The target is a bacterial polyketide cyclase.

Target sequence: MPHPVRTLTVNIERSCETVAVFLAEPLNFPAWATGLASGIAPGTQGSGAAPDEWIAEAPQGAVFVRFSPANPFGIADHWVRLPDDTVVYVPLRAMRNGSGTTVALTLFRLPGMDDAQFEADAQWVQRDLAKLKTVLESAAA

Starting nanobody, numbered sequentially along the chain: QVQLQESGGGLVQPGGSLRLSCAASGSISNFITVGWYRQPPGKQREWVATINSEGTTAYADSVKGRFAISRDNAKNTVYLQMNDLKPEDTAVYYCNALLDSSTSWGQGTQVTVSS

Backbone model:
Amino acid sequence: MPHPVRTLTVNIERSCETVAVFLAEPLNFPAWATGLASGIAPGTQGSGAAPDEWIAEAPQGAVFVRFSPANPFGIADHWVRLPDDTVVYVPLRAMRNGSGTTVALTLFRLPGMDDAQFEADAQWVQRDLAKLKTVLESAAA
Amino acid sequence: QVQLQESGGGLVQPGGSLRLSCAASGSISNFITVGWYRQPPGKQREWVATINSEGTTAYADSVKGRFAISRDNAKNTVYLQMNDLKPEDTAVYYCNALLDSSTSWGQGTQVTVSS
């Protein structure tokens, strides 16, 4: 059975190539994605991270994050591994839309999450996407 | 590609101040964002602050109220004013610029906050 889903979007008045470059750098996530990380760093010896994982300081505590490989499609998907080894898939994509970009982030409701928690997460993602827009935009082009 | 050079690091006592500079080899008017990042000893690089082309800023929680990022297009330089420095601010500080479809990193400047 598919879980309930929300896809949240923002339009950014910058080229898709530029937005994709920004999203492809994991170190940039704390500048906008407060629901994922107040800080992030590559995993180190003894951290419990797999070789391709990062450690993120999420609001509920440290988590591990794997990012999609470099790609020409604007894909910045990531997989968040929680302390109990549950893996949360977070699709994230920059898409060309005219001369600008639409960024889409998809949330799946986790098992055991009620509708109020899911809606709160969606509202947080919407605020984070608005921060992404503010960071990347100049005054009217 | 654009070259970035950080300067202004050094040894300072807790509670002190430093101003870091990120000087570009060319005009910064086309930089979409400039960010400061730091790498504490034995730890990995972390984000500190970002300024966009309009002068809008964002800061990591650990530095809010103490650090200020600014840009001077005439001097092709971005600054990080660091006040009320703490031992945990000890790190190599790097700047990074986002341009259309590319990024550029500086080589870093050492900041040491120690009694």

All structures and binding effects here are model predictions, and experiments might show something different.

Predicted affinity following Ser53Lys and Leu98Ala turns out far lower, and the starting design remains the baseline. The binder's Leu98, in CDR3, rests against Thr18, Val21 and Phe22 on a target helix, while Ser53, in CDR2, only grazes target Arg14 and Ser138. The mutant cannot be placed reliably on the target. Alanine probably leaves the helix patch uncovered, and lysine may bring a positive charge near Arg14, but the two effects cannot be separated.

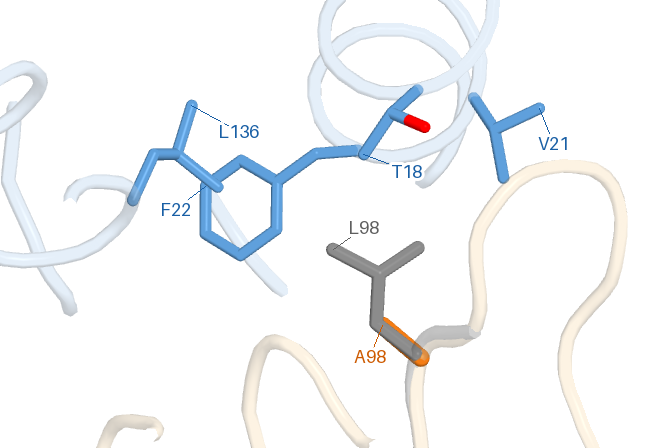
Leu98Ala laid onto the baseline pose near target Thr18, Val21, Phe22 and Leu136, with the old side chain gray, the new one orange and target residues blue. Throughout, dashed lines are the polar contacts of just the one model drawn; the text follows the consensus of the predictions, so the two can differ.

Modelled binding by the Ile32Leu mutant trails the baseline by a wide margin. Ile32, in CDR1, nestles against the target's Arg14, Thr18 and Leu136, and with leucine no dependable binding mode emerges. The two side chains share size and hydrophobicity, so the site appears sensitive to shape, perhaps needing isoleucine's branch close to the backbone.

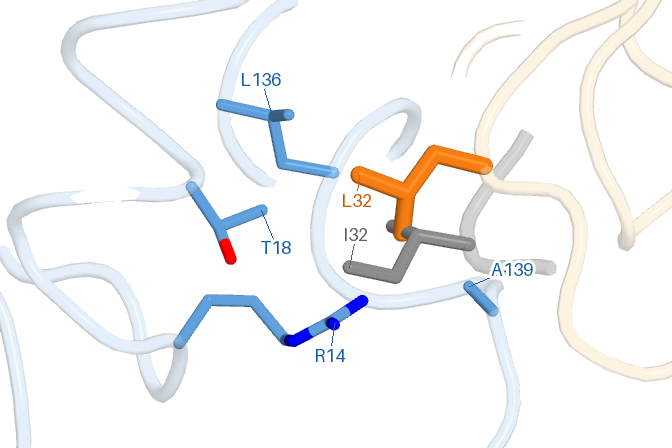
Ile32Leu beside target Arg14, Thr18, Leu136 and Ala139.

Together, Leu98Trp and Asp100Trp are predicted to make the nanobody bind much worse. In the baseline, Leu98 covers the helix patch, and Asp100, also in CDR3, hydrogen-bonds to target Ser15 and Thr18. The mutant's position on the target is uncertain. The bulky rings may crowd the helix, and tryptophan cannot accept hydrogen bonds as the carboxylate does.

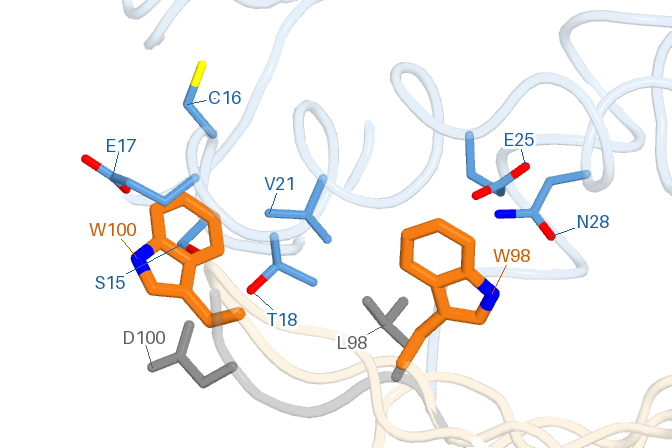
Leu98Trp and Asp100Trp laid onto the baseline pose near target Ser15, Glu17, Thr18 and Val21.

The Glu54Gly and Ser101Gly mutant is expected to bind far more avidly than the baseline, and it takes over that role. Glu54, in CDR2, lies against target Ser138 and Ala139 and hydrogen-bonds to the Ala139 backbone, whereas glycine merely brushes Ser138. In CDR3, position 101 keeps its hydrogen bond to target Thr18, which comes from the binder's backbone and needs no side chain. The contacts do not explain the gain, though either glycine might let its loop settle more comfortably.

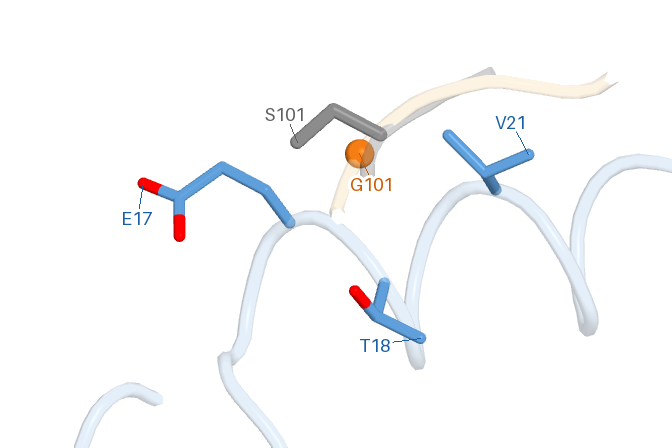
Ser101Gly beside target Glu17, Thr18 and Val21.

In the modelled complex, Thr33Ser is an affinity-reducing mutation, and it is dropped. The binder's Thr33, in CDR1, sits against target Val135, while serine makes only faint contact with Val135 and Phe22. Serine keeps the hydroxyl but lacks the methyl group, which suggests that nonpolar bulk is what counts on this hydrophobic surface.

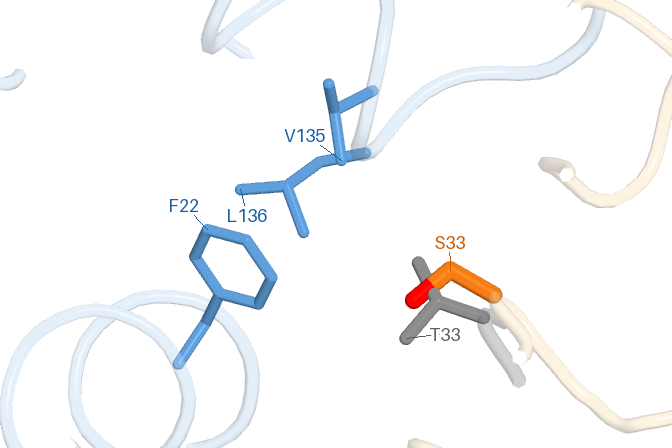
Thr33Ser beside target Phe22, Val135 and Leu136.

Computed affinity following Ile32Ala and Thr103Ile falls steeply below the baseline, with no reliable placement on the target. Alanine is probably too short to fill the space Ile32 occupies among target Arg14, Thr18 and Leu136. Thr103, in CDR3, only skims target Val21, so position 32 is the likelier cause, although neither mutation is tested alone.

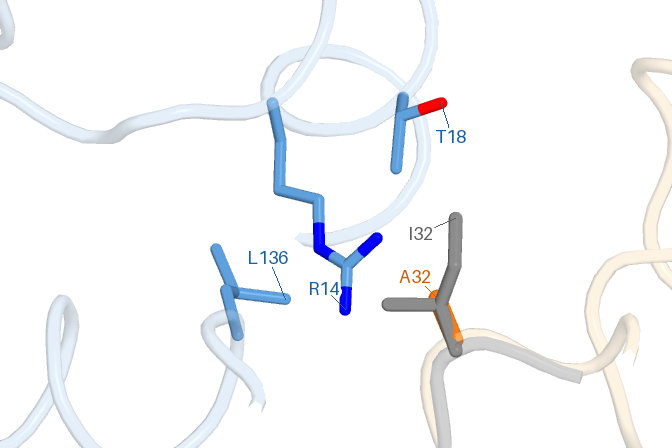
Ile32Ala laid onto the baseline pose near target Arg14, Thr18 and Leu136.

Predicted binding by the Thr33Gly and Thr103Val mutant falls far short of the baseline, and the complex is too uncertain to read. Glycine removes the side chain that meets target Val135 and may loosen CDR1, in line with the serine result. Valine replaces the binder's Thr103 at its light contact with target Val21 and could also contribute.

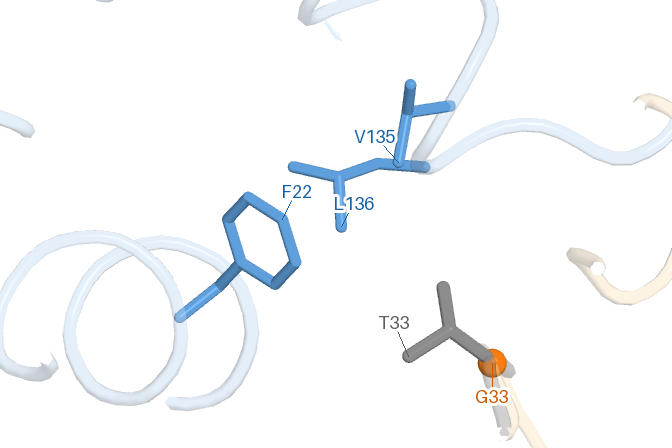
Thr33Gly laid onto the baseline pose near target Phe22, Val135 and Leu136.

Ile32Glu with Ser102Asn makes the nanobody bind much worse in the predictions, again without a settled binding mode. Glutamate might seem a partner for target Arg14, but it would also put a charge where Ile32 meets target Leu136, which is likely costly. Ser102, in CDR3, has only marginal contact with target Val21, and its share of the loss is unknown.

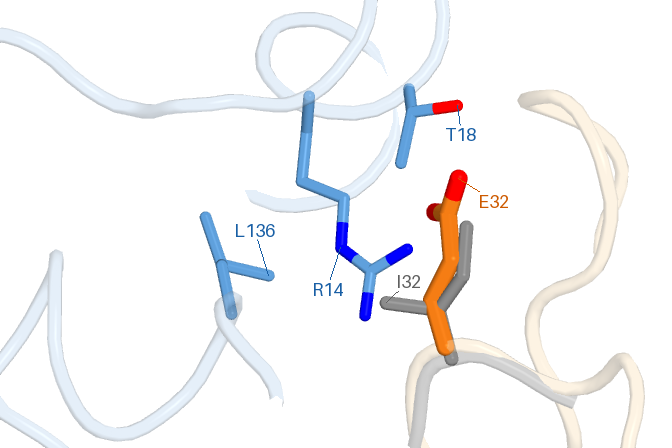
Ile32Glu laid onto the baseline pose near target Arg14, Thr18 and Leu136.

The Thr56Glu and Leu98Ile mutant is predicted to bind less avidly than the baseline and is not kept. In CDR2, Thr56 grazes target Thr134, while glutamate reaches Ala139. Isoleucine at binder position 98 holds on to target Val21 and Phe22 but loses Thr18. Leucine's shape may span the helix better, though the added charge could also be responsible.

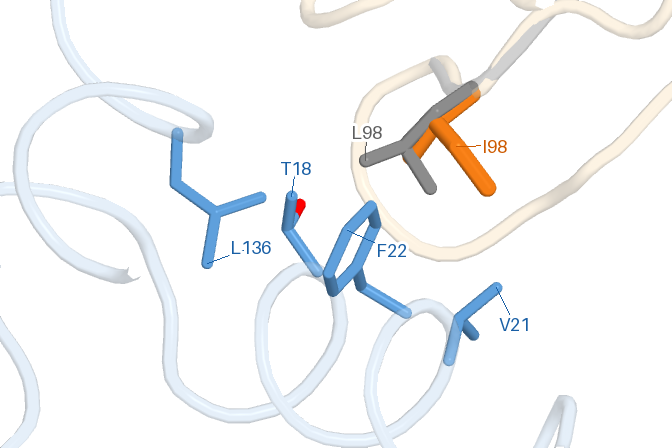
Leu98Ile beside target Thr18, Val21, Phe22 and Leu136.

Thr33Val with Leu99Glu is an affinity-enhancing pair in the modelled complex, and this mutant becomes the baseline. Where the binder's Thr33 leans on target Val135, valine engages Phe22 and Leu136 as well. Swapping a hydroxyl for a methyl plausibly suits this nonpolar cluster. Position 99, in CDR3, stays on the fringe of target Thr18 as either residue, so the contacts point toward valine without isolating its effect.

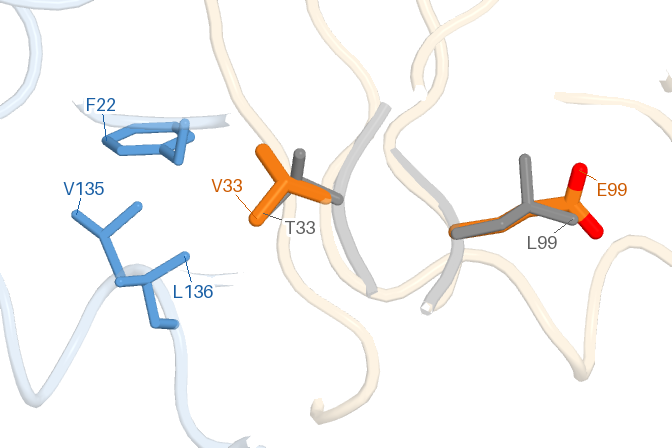
Thr33Val and Leu99Glu, shown with target Phe22, Val135 and Leu136.

Predicted affinity following Ser53Asn and Gly54Asp is much lower than the baseline's. The binder's Ser53 by now hydrogen-bonds to target Arg14, and asparagine does the same. Aspartate restores the contacts Glu54 had with target Ser138 and Ala139, including the backbone hydrogen bond. However, the binder's Ile32 and Val33 both lose their hold on target Leu136. The altered CDR2 may gain its peripheral contacts at the expense of more valuable hydrophobic ones.

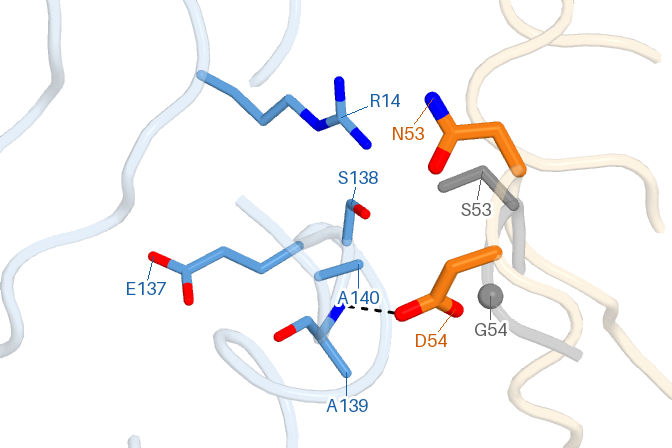
Gly54Asp and Ser53Asn beside target Arg14, Glu137, Ser138, Ala139 and Ala140.

Computed binding by the Ala58Val mutant surpasses the baseline, and the mutation is carried forward. Ala58, in CDR2, makes no lasting contact, while valine reaches target Ala31 and Lys131, both in helices. The binder's Asn52 also gains contact with target Val135. The extra methyl groups probably fill a gap, and lysine's long aliphatic stem can offer them a nonpolar surface.

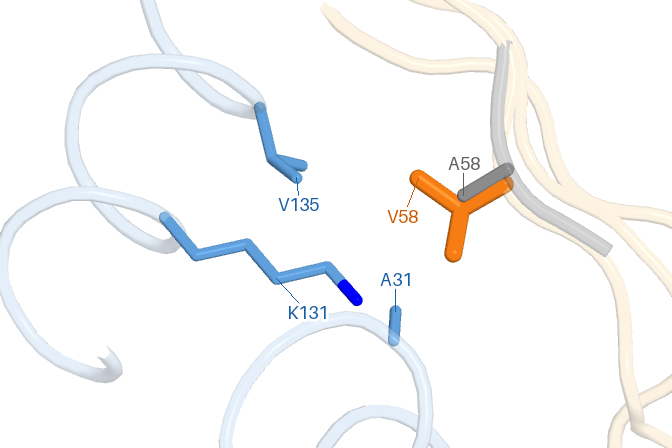
Ala58Val beside target Ala31, Lys131 and Val135.

Ile32Trp and Thr56Met are expected to make the nanobody bind far worse than the baseline, and no trustworthy complex results. Tryptophan is probably too large for Ile32's place among target Arg14, Thr18 and Leu136. The binder's Thr56 only brushes target Thr134 and the terminal Ala139 to Ala141, and methionine's own effect there is unresolved.

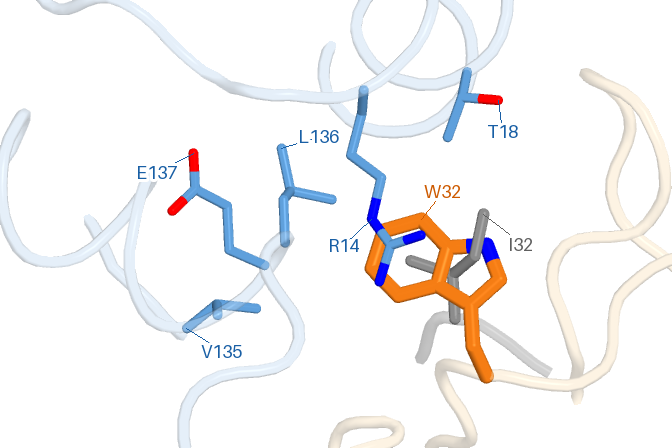
Ile32Trp laid onto the baseline pose near target Arg14, Thr18, Val135, Leu136 and Glu137.

The Ile32Thr and Asp100Leu mutant is predicted to bind far less avidly than the baseline, with its position on the target left unclear. Threonine branches like isoleucine but is shorter and more polar, likely a poor match for target Leu136. Leucine cannot form Asp100's hydrogen bonds to target Ser15 and Thr18. Either loss might be enough.

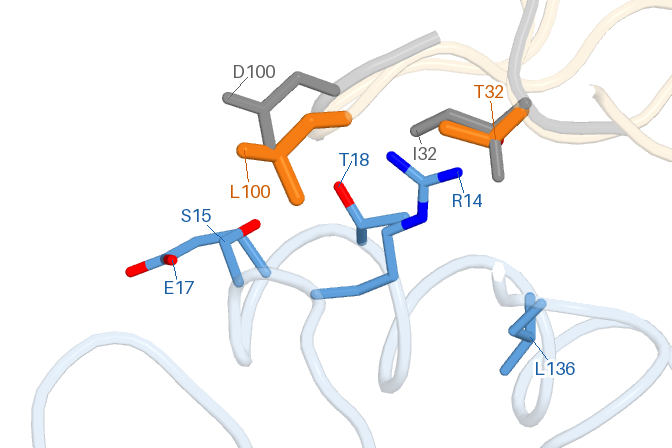
Ile32Thr and Asp100Leu laid onto the baseline pose near target Arg14, Ser15, Thr18 and Leu136.

In the modelled complex, Leu98Val with Asp100Thr is strongly affinity-reducing, so the baseline stands. Valine only skims target Thr18, Val21 and Phe22, which leucine covers, and threonine stays near target Ser15 and Thr18 without aspartate's hydrogen bonds. The binder's Ile32 also loses target Leu136, and its Asn52 loses target Val135. A looser CDR3 seems to unsettle the neighboring loops too.

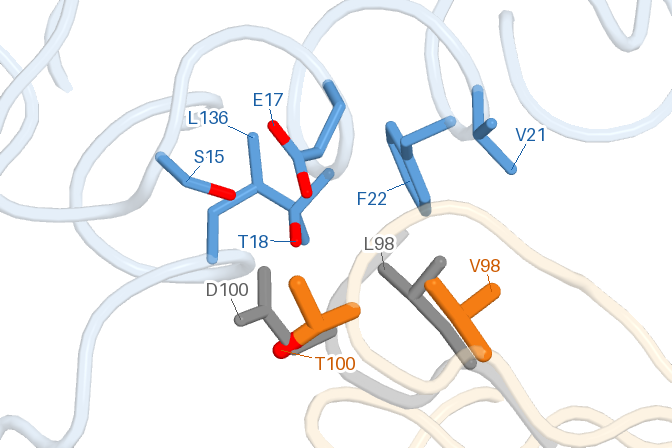
Leu98Val and Asp100Thr beside target Ser15, Thr18, Val21, Phe22 and Leu136.

The best design carries Thr33Val, Glu54Gly, Ala58Val, Leu99Glu and Ser101Gly. It is predicted to bind far better than the starting nanobody, through a confidently modelled interface.

Final sequence: QVQLQESGGGLVQPGGSLRLSCAASGSISNFIVVGWYRQPPGKQREWVATINSGGTTVYADSVKGRFAISRDNAKNTVYLQMNDLKPEDTAVYYCNALEDGSTSWGQGTQVTVSS

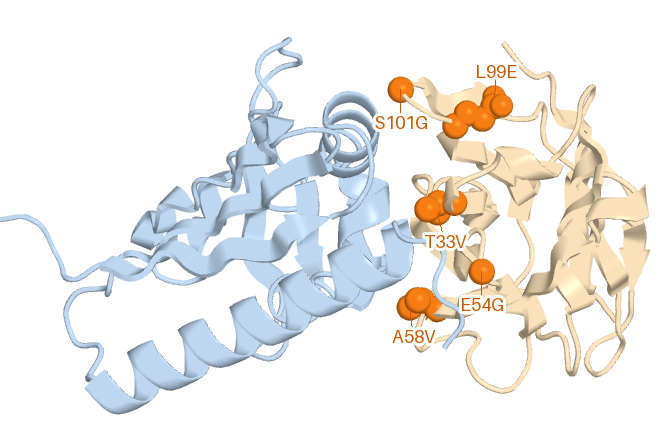
The whole final complex, with the target pale blue, the binder pale orange and side chains that differ from the start as orange spheres.

The predictions favor close-fitting aliphatic side chains over the target's Thr18, Val21, Phe22, Val135 and Leu136: isoleucine at binder position 32, valine at 33 and leucine at 98. Valine at 58 extends the contact to target Ala31 and Lys131. Around this core, the favored design hydrogen-bonds from Asp100 and the Gly101 backbone to target Thr18, from Asp100 to target Ser15, from Ser53 to target Arg14, and from Asn52 to the backbone of target Thr134 and Glu137. The framework residues Tyr37, Gln44, Arg45 and Trp47, never varied here, meet target Leu27, Asn28, Pro30, Ala31, Pro42 and Thr44. Glycines at binder positions 54 and 101 are favored as a pair.

The predictions argue against replacing the binder's Ile32, even with leucine, and against shrinking position 33. Mutants that change Leu98 or Asp100 also fare worse, though each carries a second mutation. Extra contacts with the target's C-terminal tail appear not to be worth any loss of fit in the hydrophobic core.